A helical minibinder against ribonuclease VapC

The starting design is a 65-residue minibinder that lays two helices against a largely helical surface of the bacterial ribonuclease VapC.

Target sequence: MMALDTNVIVRFLVRDDEAQSNLVYKRLKKAELERERLFVPLVVMLETLWVLESAYNLSRDAILSAIEGLRQMSILEIEADQVLERVAESANGMDADLSDLLIMHSAAASGCEAVLTFDKKASRLEFFRMLK

Starting binder sequence: MTIEERVEFSLEFFGELNEAFSAVEKAMEENGETEELRELWKYISDLDDSAFNIVFETPKKEEKQ

Modelled complex:
């Protein structure tokens, strides 16, 4: 099974490089027509949301919509998909950074009781505790 | 198109011809892979490539606003 790196997903989504974007689209369409599964590591999903926010200035809602759209692609096998589902569910009621929600839900899925942090903004979430 | 609109369109368009591909595939299961069905499959595939390339003239990155 082949895996996708962040830059491949970004080229598919944003299409800011014609040659690379065309290569990516053809490769993904080939996978769809052949019913191939392509693996997406959770760290790649984290980097993707970060790139969309920091490099392309997408709004929070647009980033969440893009992640949900990727999760609906039948050819993508996204690692820990249920963690991303919980991130999307919790994001509607909070102004917490999406990366902090991803940390929280990943830790919770592993049975952790809390996340230690120096970040005051993150510690507004009950699951985070300031390290003193 | 804004970058947000391009992202939405990329995800939406990727699946637009899936029903057409599925209809031809179902006909192949029911009637066998006739020459006509193979040609129709190729026509849909060529249309998918052409439509995508025409709609997505590769834009330069938008500057931050």
């Amino acid at each position: 099974m082949m895996a996708l790196d962040t830059n491949v997903i970004v080229r598919f989504l944003v299409r800011d490089d014609e040659a690379q974007s065309n290569l990516v689209y053809k490769r993904l369409k080939k996978a769809e027509l052949e019913r191939e599964r392509l693996f997406v590591p959770l760290v790649v999903m984290l980097e993707t949301l970060w790139v969309l926010e920091s490099a392309y200035n997408l709004s929070r809602d647009a980033i969440l919509s893009a992640i949900e759209g990727l999760r609906q692609m039948s050819i993508l096998e996204i690692e820990a998909d249920q963690v991303l589902e919980r991130v999307a569910e919790s994001a509607n009621g909070m102004d917490a950074d999406l990366s902090d929600l991803l940390i929280m839900h990943s830790a919770a899925a592993s049975g952790c009781e809390a996340v230690l942090t120096f970040d005051k903004k993150a510690s507004r979430l009950e699951f985070f505790r300031m390290l003193k | 198109m804004t970058i947000e609109e391009r992202v939405e369109f990329s995800l939406e368009f990727f699946g637009e011809l899936n029903e057409a591909f599925s209809a031809v595939e179902k006909a192949m299961e029911e009637n066998g892979e006739t020459e006509e069905l193979r040609e129709l499959w190729k026509y849909i595939s060529d249309l998918d490539d052409s439509a995508f390339n025409i709609v997505f003239e590769t834009p330069k990155k938008e500057e931050k606003q």

The binder's first helix runs across the site, from target Leu58 and Ser59, past Phe12 and Leu13, to Leu33 and Arg35. Its second helix lies alongside and meets target Arg15, Tyr25, Lys29 and Leu33. All structures and binding effects described here are computed estimates that await experimental testing. Each round makes one edit to the working design, the best variant so far, and compares the two.

The first round tries F21E, and predicted affinity decreases. Binder Phe21 rests against target Leu33, whereas the glutamate variant cannot be placed reliably on the target. A charged group is probably a poor partner for that leucine. The starting sequence remains the working design.

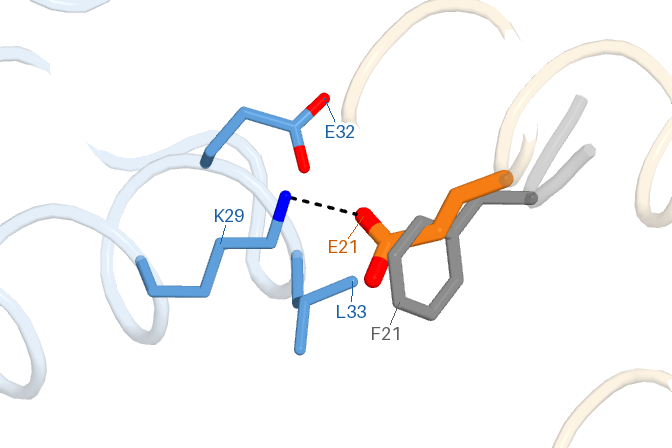
F21E is shown with the old side chain in gray, the new one in orange, and target Lys29, Glu32 and Leu33 in blue. Only one of the repeated predictions is pictured each time, with dashes for its possible hydrogen bonds; the text counts only contacts that most of the models share.

With N18S, the predicted effect is strongly positive, and the edit is carried forward. Both asparagine and serine hydrogen-bond to target Glu32. Around them, binder Phe21 gains contact with that glutamate, binder Ser45 meets target Leu33, and binder Glu33 forms a salt bridge with target Arg35, while some contacts near the binder's N-terminus lapse. The shorter side chain may let this end of the interface settle closer.

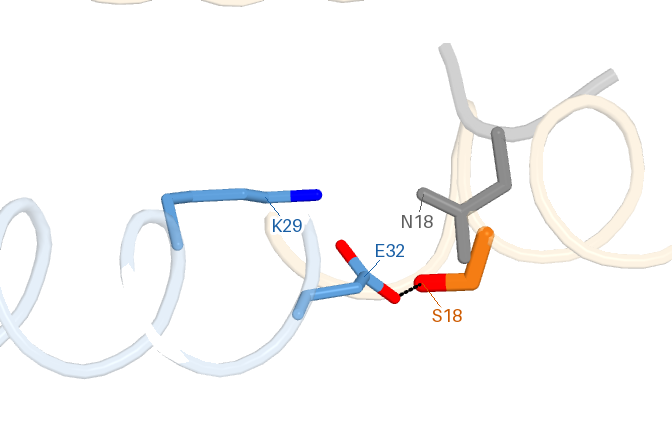
N18S is shown beside target Lys29 and Glu32.

L11G underperforms the working design in silico by a wide margin. Binder Leu11 nestles among target Phe12, Leu13, Ala66, Gly69 and Leu70, and with glycine no dependable binding mode emerges. Removing the side chain likely leaves this nonpolar hollow empty, and glycine's flexibility may also weaken the helix.

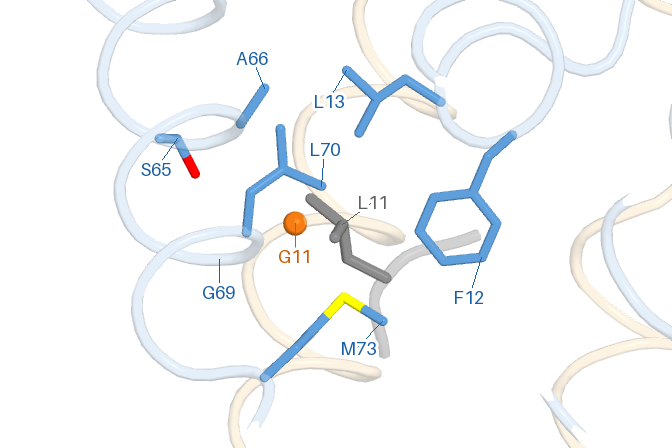
L11G is shown among target residues including Phe12, Leu13, Ala66, Gly69 and Leu70.

Under S10N, predicted affinity decreases sharply. Asparagine keeps the hydrogen bonds that binder Ser10 makes to the backbone of target Phe12 and Leu13, but loses the close fit against Leu13. Distant contacts with target Glu32, Leu33 and Arg35 also disappear, suggesting that a larger residue so near the target backbone displaces the helix.

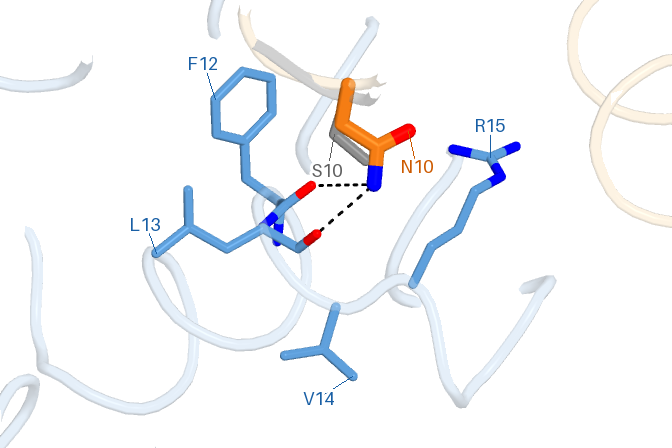
S10N is shown next to target Phe12, Leu13, Val14 and Arg15.

F52A, in the second helix, has a negative predicted effect. Binder Phe52 spreads over target Asn22, Tyr25 and Lys26, while alanine reaches only Tyr25. Binder Glu57 also ends up near the like charge of target Glu18. Reduced surface coverage and repulsion could both contribute.

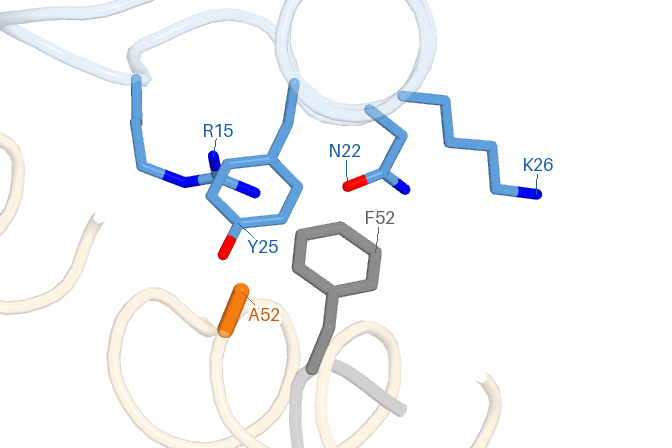
F52A is shown with target Arg15, Asn22, Tyr25 and Lys26.

The F14A variant greatly underperforms in silico. Binder Phe14 sits in a pocket formed by target Phe12, Tyr25, Leu28, Lys29, Glu32, Met73 and Ile75. With alanine, the binder's placement becomes uncertain, presumably because a methyl group cannot fill a largely hydrophobic space that holds a whole ring.

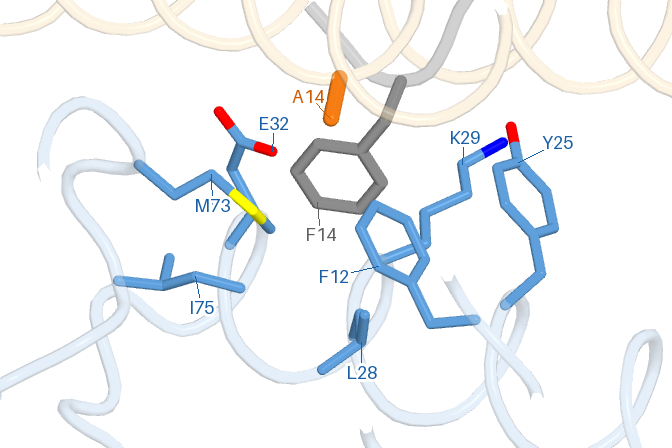
F14A is shown among target residues including Phe12, Tyr25, Leu28, Met73 and Ile75.

Next comes F21L, and its predicted effect is strongly negative. Binder Phe21 touches target Glu32 and Leu33 in this working design, and leucine retains only Leu33. The salt bridge from binder Glu33 to target Arg35 goes too, as does the contact of binder Ser45 with target Leu33. In this setting the ring appears to support its neighbours' arrangement, and new contacts elsewhere do not compensate.

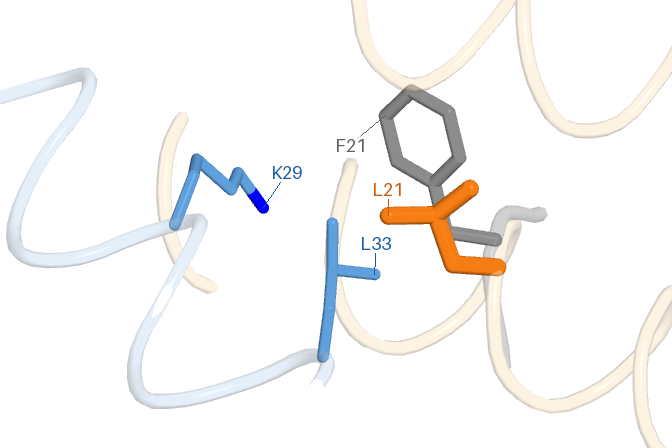
F21L is shown near target Lys29 and Leu33, with the old binder laid onto the new pose.

Predicted affinity decreases steeply with E33L. Binder Glu33 lies in a loop and pairs with target Arg35, and the leucine variant yields no trustworthy model of the complex. Leucine cannot make that salt bridge, but it may also suit the loop poorly, and the contacts do not separate these explanations.

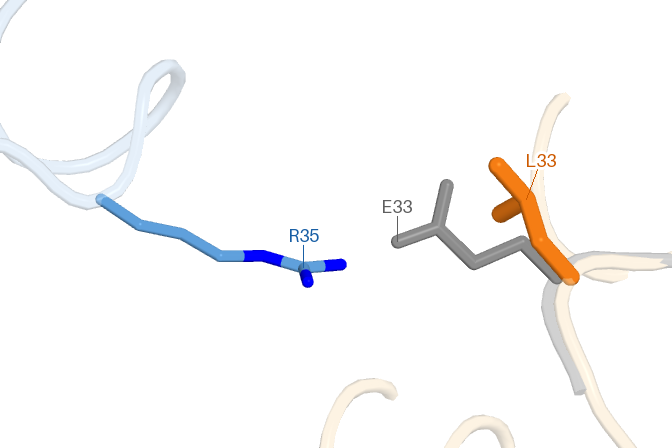
E33L is shown near target Arg35, with the variant laid onto the earlier design's pose.

E25N outperforms the working design in silico and joins N18S. Old and new side chains both lie against target Arg35, but the arginine's salt bridge passes from binder Glu33 to binder Glu29. Target Lys29 gains contact with binder Leu17 and trades a backbone hydrogen bond with binder Phe14 for one with Ser45. The benefit may come from this wider rearrangement.

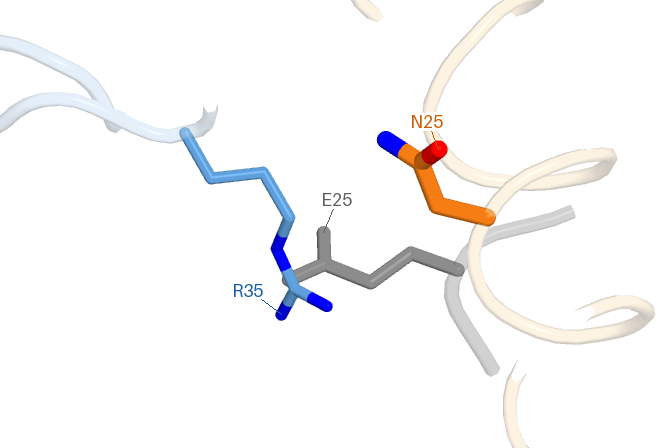
E25N is shown beside target Arg35.

For D48Y, the predicted effect is negative. Binder Asp48 fits against target Tyr25 and Lys29, hydrogen-bonding to the former and forming a salt bridge with the latter. Tyrosine offers only a backbone hydrogen bond with Tyr25, which also loses touch with binder Phe14. A compact acid seems better matched to this hydroxyl and amine than a bulky neutral ring.

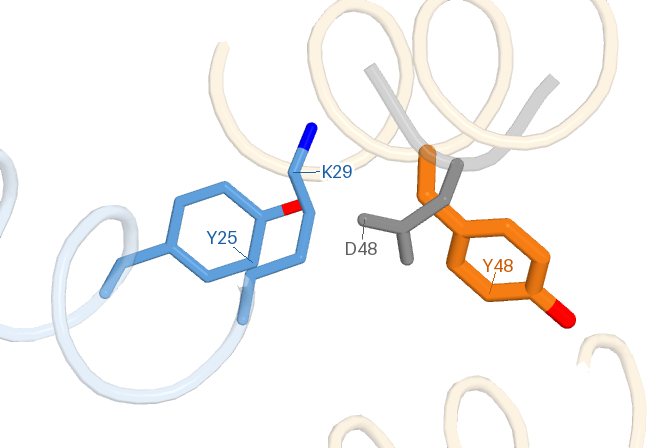
D48Y is shown with target Tyr25 and Lys29.

T58K leaves predicted affinity essentially unchanged and is not kept. Binder Thr58, in a loop, hydrogen-bonds to target Glu18, whereas lysine finds no lasting partner on the target. These peripheral bonds apparently add little, as is common where water competes for polar groups.

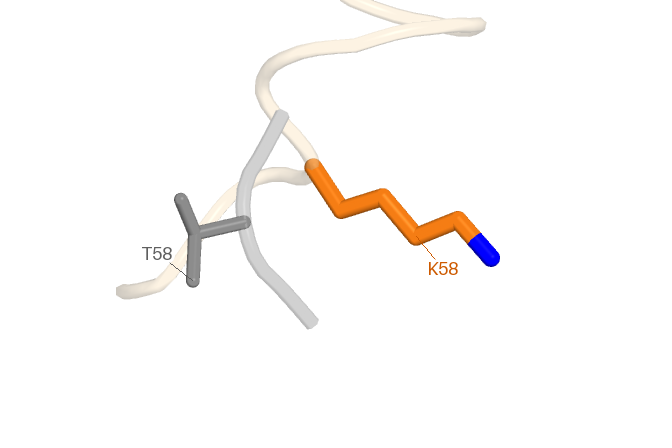
T58K is shown with the old binder laid onto the new pose and no target residue close enough to draw.

E4D underperforms in silico. Binder Glu4 hydrogen-bonds to the side chain and backbone of target Ser59 while lying against Leu58 and Ala62. Aspartate preserves the bonds and the Ala62 contact but no longer reaches Leu58, and binder Ile3 and Leu11 lose target Tyr56 and Leu70, respectively. Glutamate's extra methylene probably lets it bond without pulling on the helix.

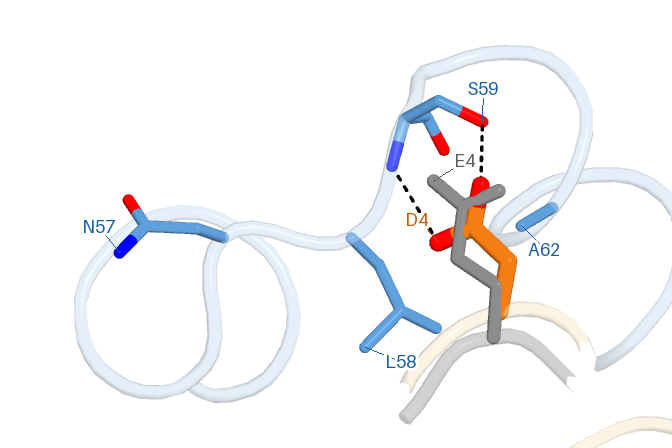
E4D is shown with target Asn57, Leu58, Ser59 and Ala62.

At the same position, E4F decreases predicted affinity. Phenylalanine touches only target Ala62, giving up both Leu58 and the hydrogen bonds to Ser59. Together with the aspartate result, this suggests that the site favors a hydrogen-bond acceptor on a sufficiently long, flexible arm.

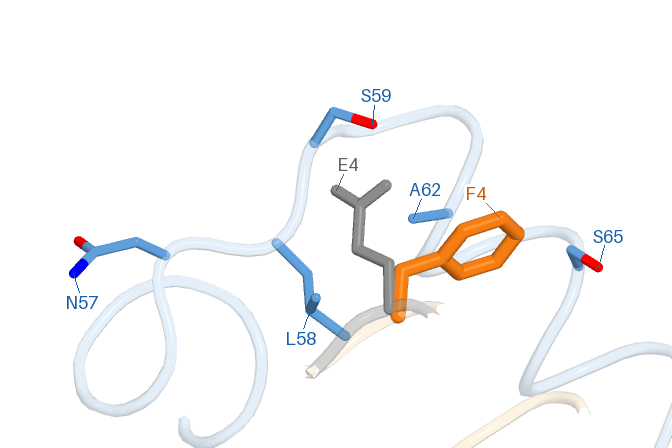
E4F is shown with target Asn57, Leu58, Ser59, Ala62 and Ser65.

The predicted effect of F52P is strongly negative. Binder Phe52 now covers target Arg15, Asn22 and Tyr25. Proline loses Asn22, and nearby binder Asp48 loses its hydrogen bond to target Tyr25 and its close fit against Lys29. Proline lacks the amide hydrogen that a helix uses, so backbone distortion probably adds to the cost of removing the ring.

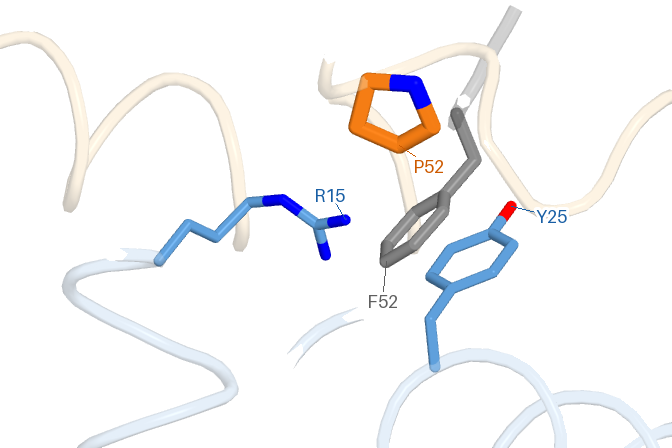
F52P is shown near target Arg15 and Tyr25, with the old binder laid onto the new pose.

With F14M, predicted affinity decreases. Methionine still meets target Phe12, Tyr25 and Leu28, but misses the ring's other partners, Lys29, Glu32, Met73 and Ile75. A flexible hydrophobic chain seems to fill this pocket in part, consistent with a milder penalty than alanine incurs in the earlier round.

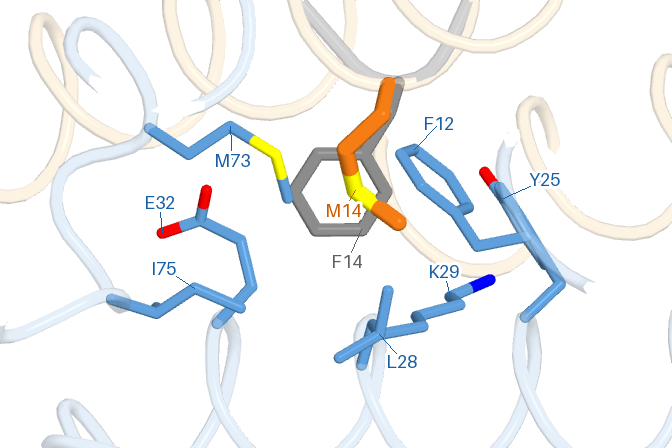
F14M is shown among target residues including Phe12, Tyr25, Leu28, Met73 and Ile75.

V7M performs about level with the working design in silico, and valine stays. Binder Val7 touches target Leu13 and Val14, and methionine extends this to target Leu52, Leu58, Ala62 and Ala66. However, binder Glu4 loses its hold on target Leu58 and Ser59. The added nonpolar contact and the neighbour's losses plausibly cancel.

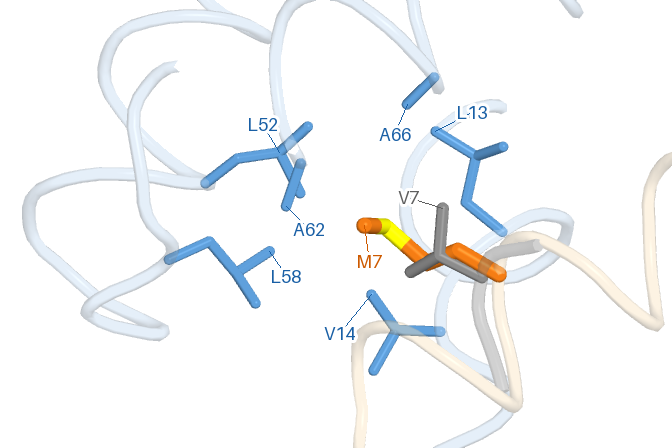
V7M is shown with target Leu13, Val14, Leu52, Leu58, Ala62 and Ala66.

F21L is tried again, now alongside E25N, and predicted affinity increases, so the edit is kept. Here binder Phe21 touches only target Leu33, as does leucine, and the contacts do not explain the gain. The contacts that this edit cost before are already absent, which may explain why the penalty vanishes. A single difference one helical turn away is enough to reverse the edit's predicted effect.

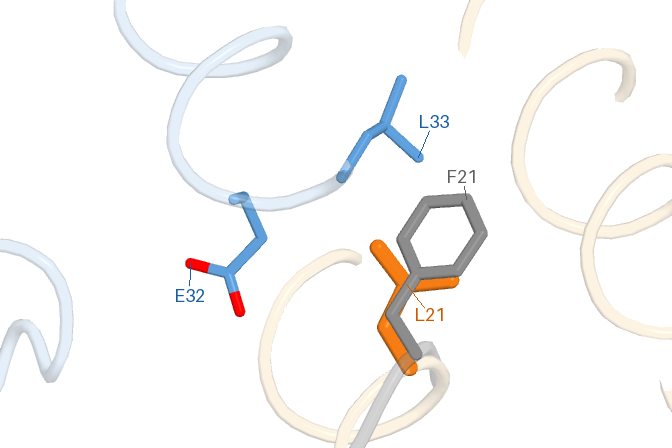
F21L is shown beside target Glu32 and Leu33.

R6Y underperforms heavily in silico and is set aside. Binder Arg6 hydrogen-bonds to the backbone of target Val14, while tyrosine merely grazes Leu13 and Val14. A backbone hydrogen bond appears between binder Val7 and target Leu13 without making up the difference. The rigid ring probably cannot place a donor where arginine's long chain can.

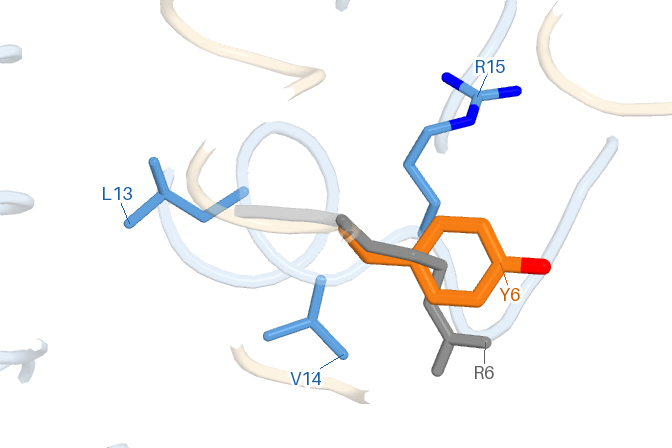
R6Y is shown with target Leu13, Val14 and Arg15.

The best design of the series carries N18S, F21L and E25N, and it far outperforms the starting design in silico, with a confidently modelled interface.

Final binder sequence: MTIEERVEFSLEFFGELSEALSAVNKAMEENGETEELRELWKYISDLDDSAFNIVFETPKKEEKQ

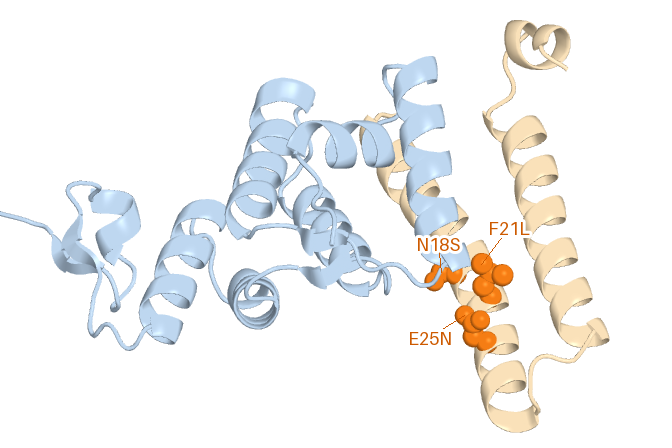
The whole final complex is shown with the target in pale blue, the binder in pale orange, and the side chains that differ from the start as orange spheres.

Against this face of VapC, the predictions favor a binder with substantial hydrophobic anchors. Binder Leu11 fills the hollow by target Leu13 and Leu70, binder Phe14 spans the pocket from target Tyr25 to Met73 and Ile75, and binder Phe52 covers target Arg15, Asn22 and Tyr25.

Around these anchors, they favor polar side chains of the right length: glutamate at binder position 4 for target Ser59, arginine at 6 and serine at 10 for the target backbone from Phe12 to Val14, serine at 18 for target Glu32, and aspartate at 48 for target Tyr25 and Lys29. Binder Asn25 hydrogen-bonds to target Arg35 in the final model. Binder position 21 calls for a nonpolar partner for target Leu33, with leucine preferred to phenylalanine only once Asn25 is present.

Binder positions 7 and 58 tolerate the edits tried there without predicted gain. The predictions argue against shrinking the anchors, putting glycine or proline in their place, enlarging Ser10, placing an acid against target Leu33, or exchanging the charged residues at binder positions 4, 6 and 48 for aromatic rings. Leucine at binder loop position 33 is also disfavored, at least in the one setting tested.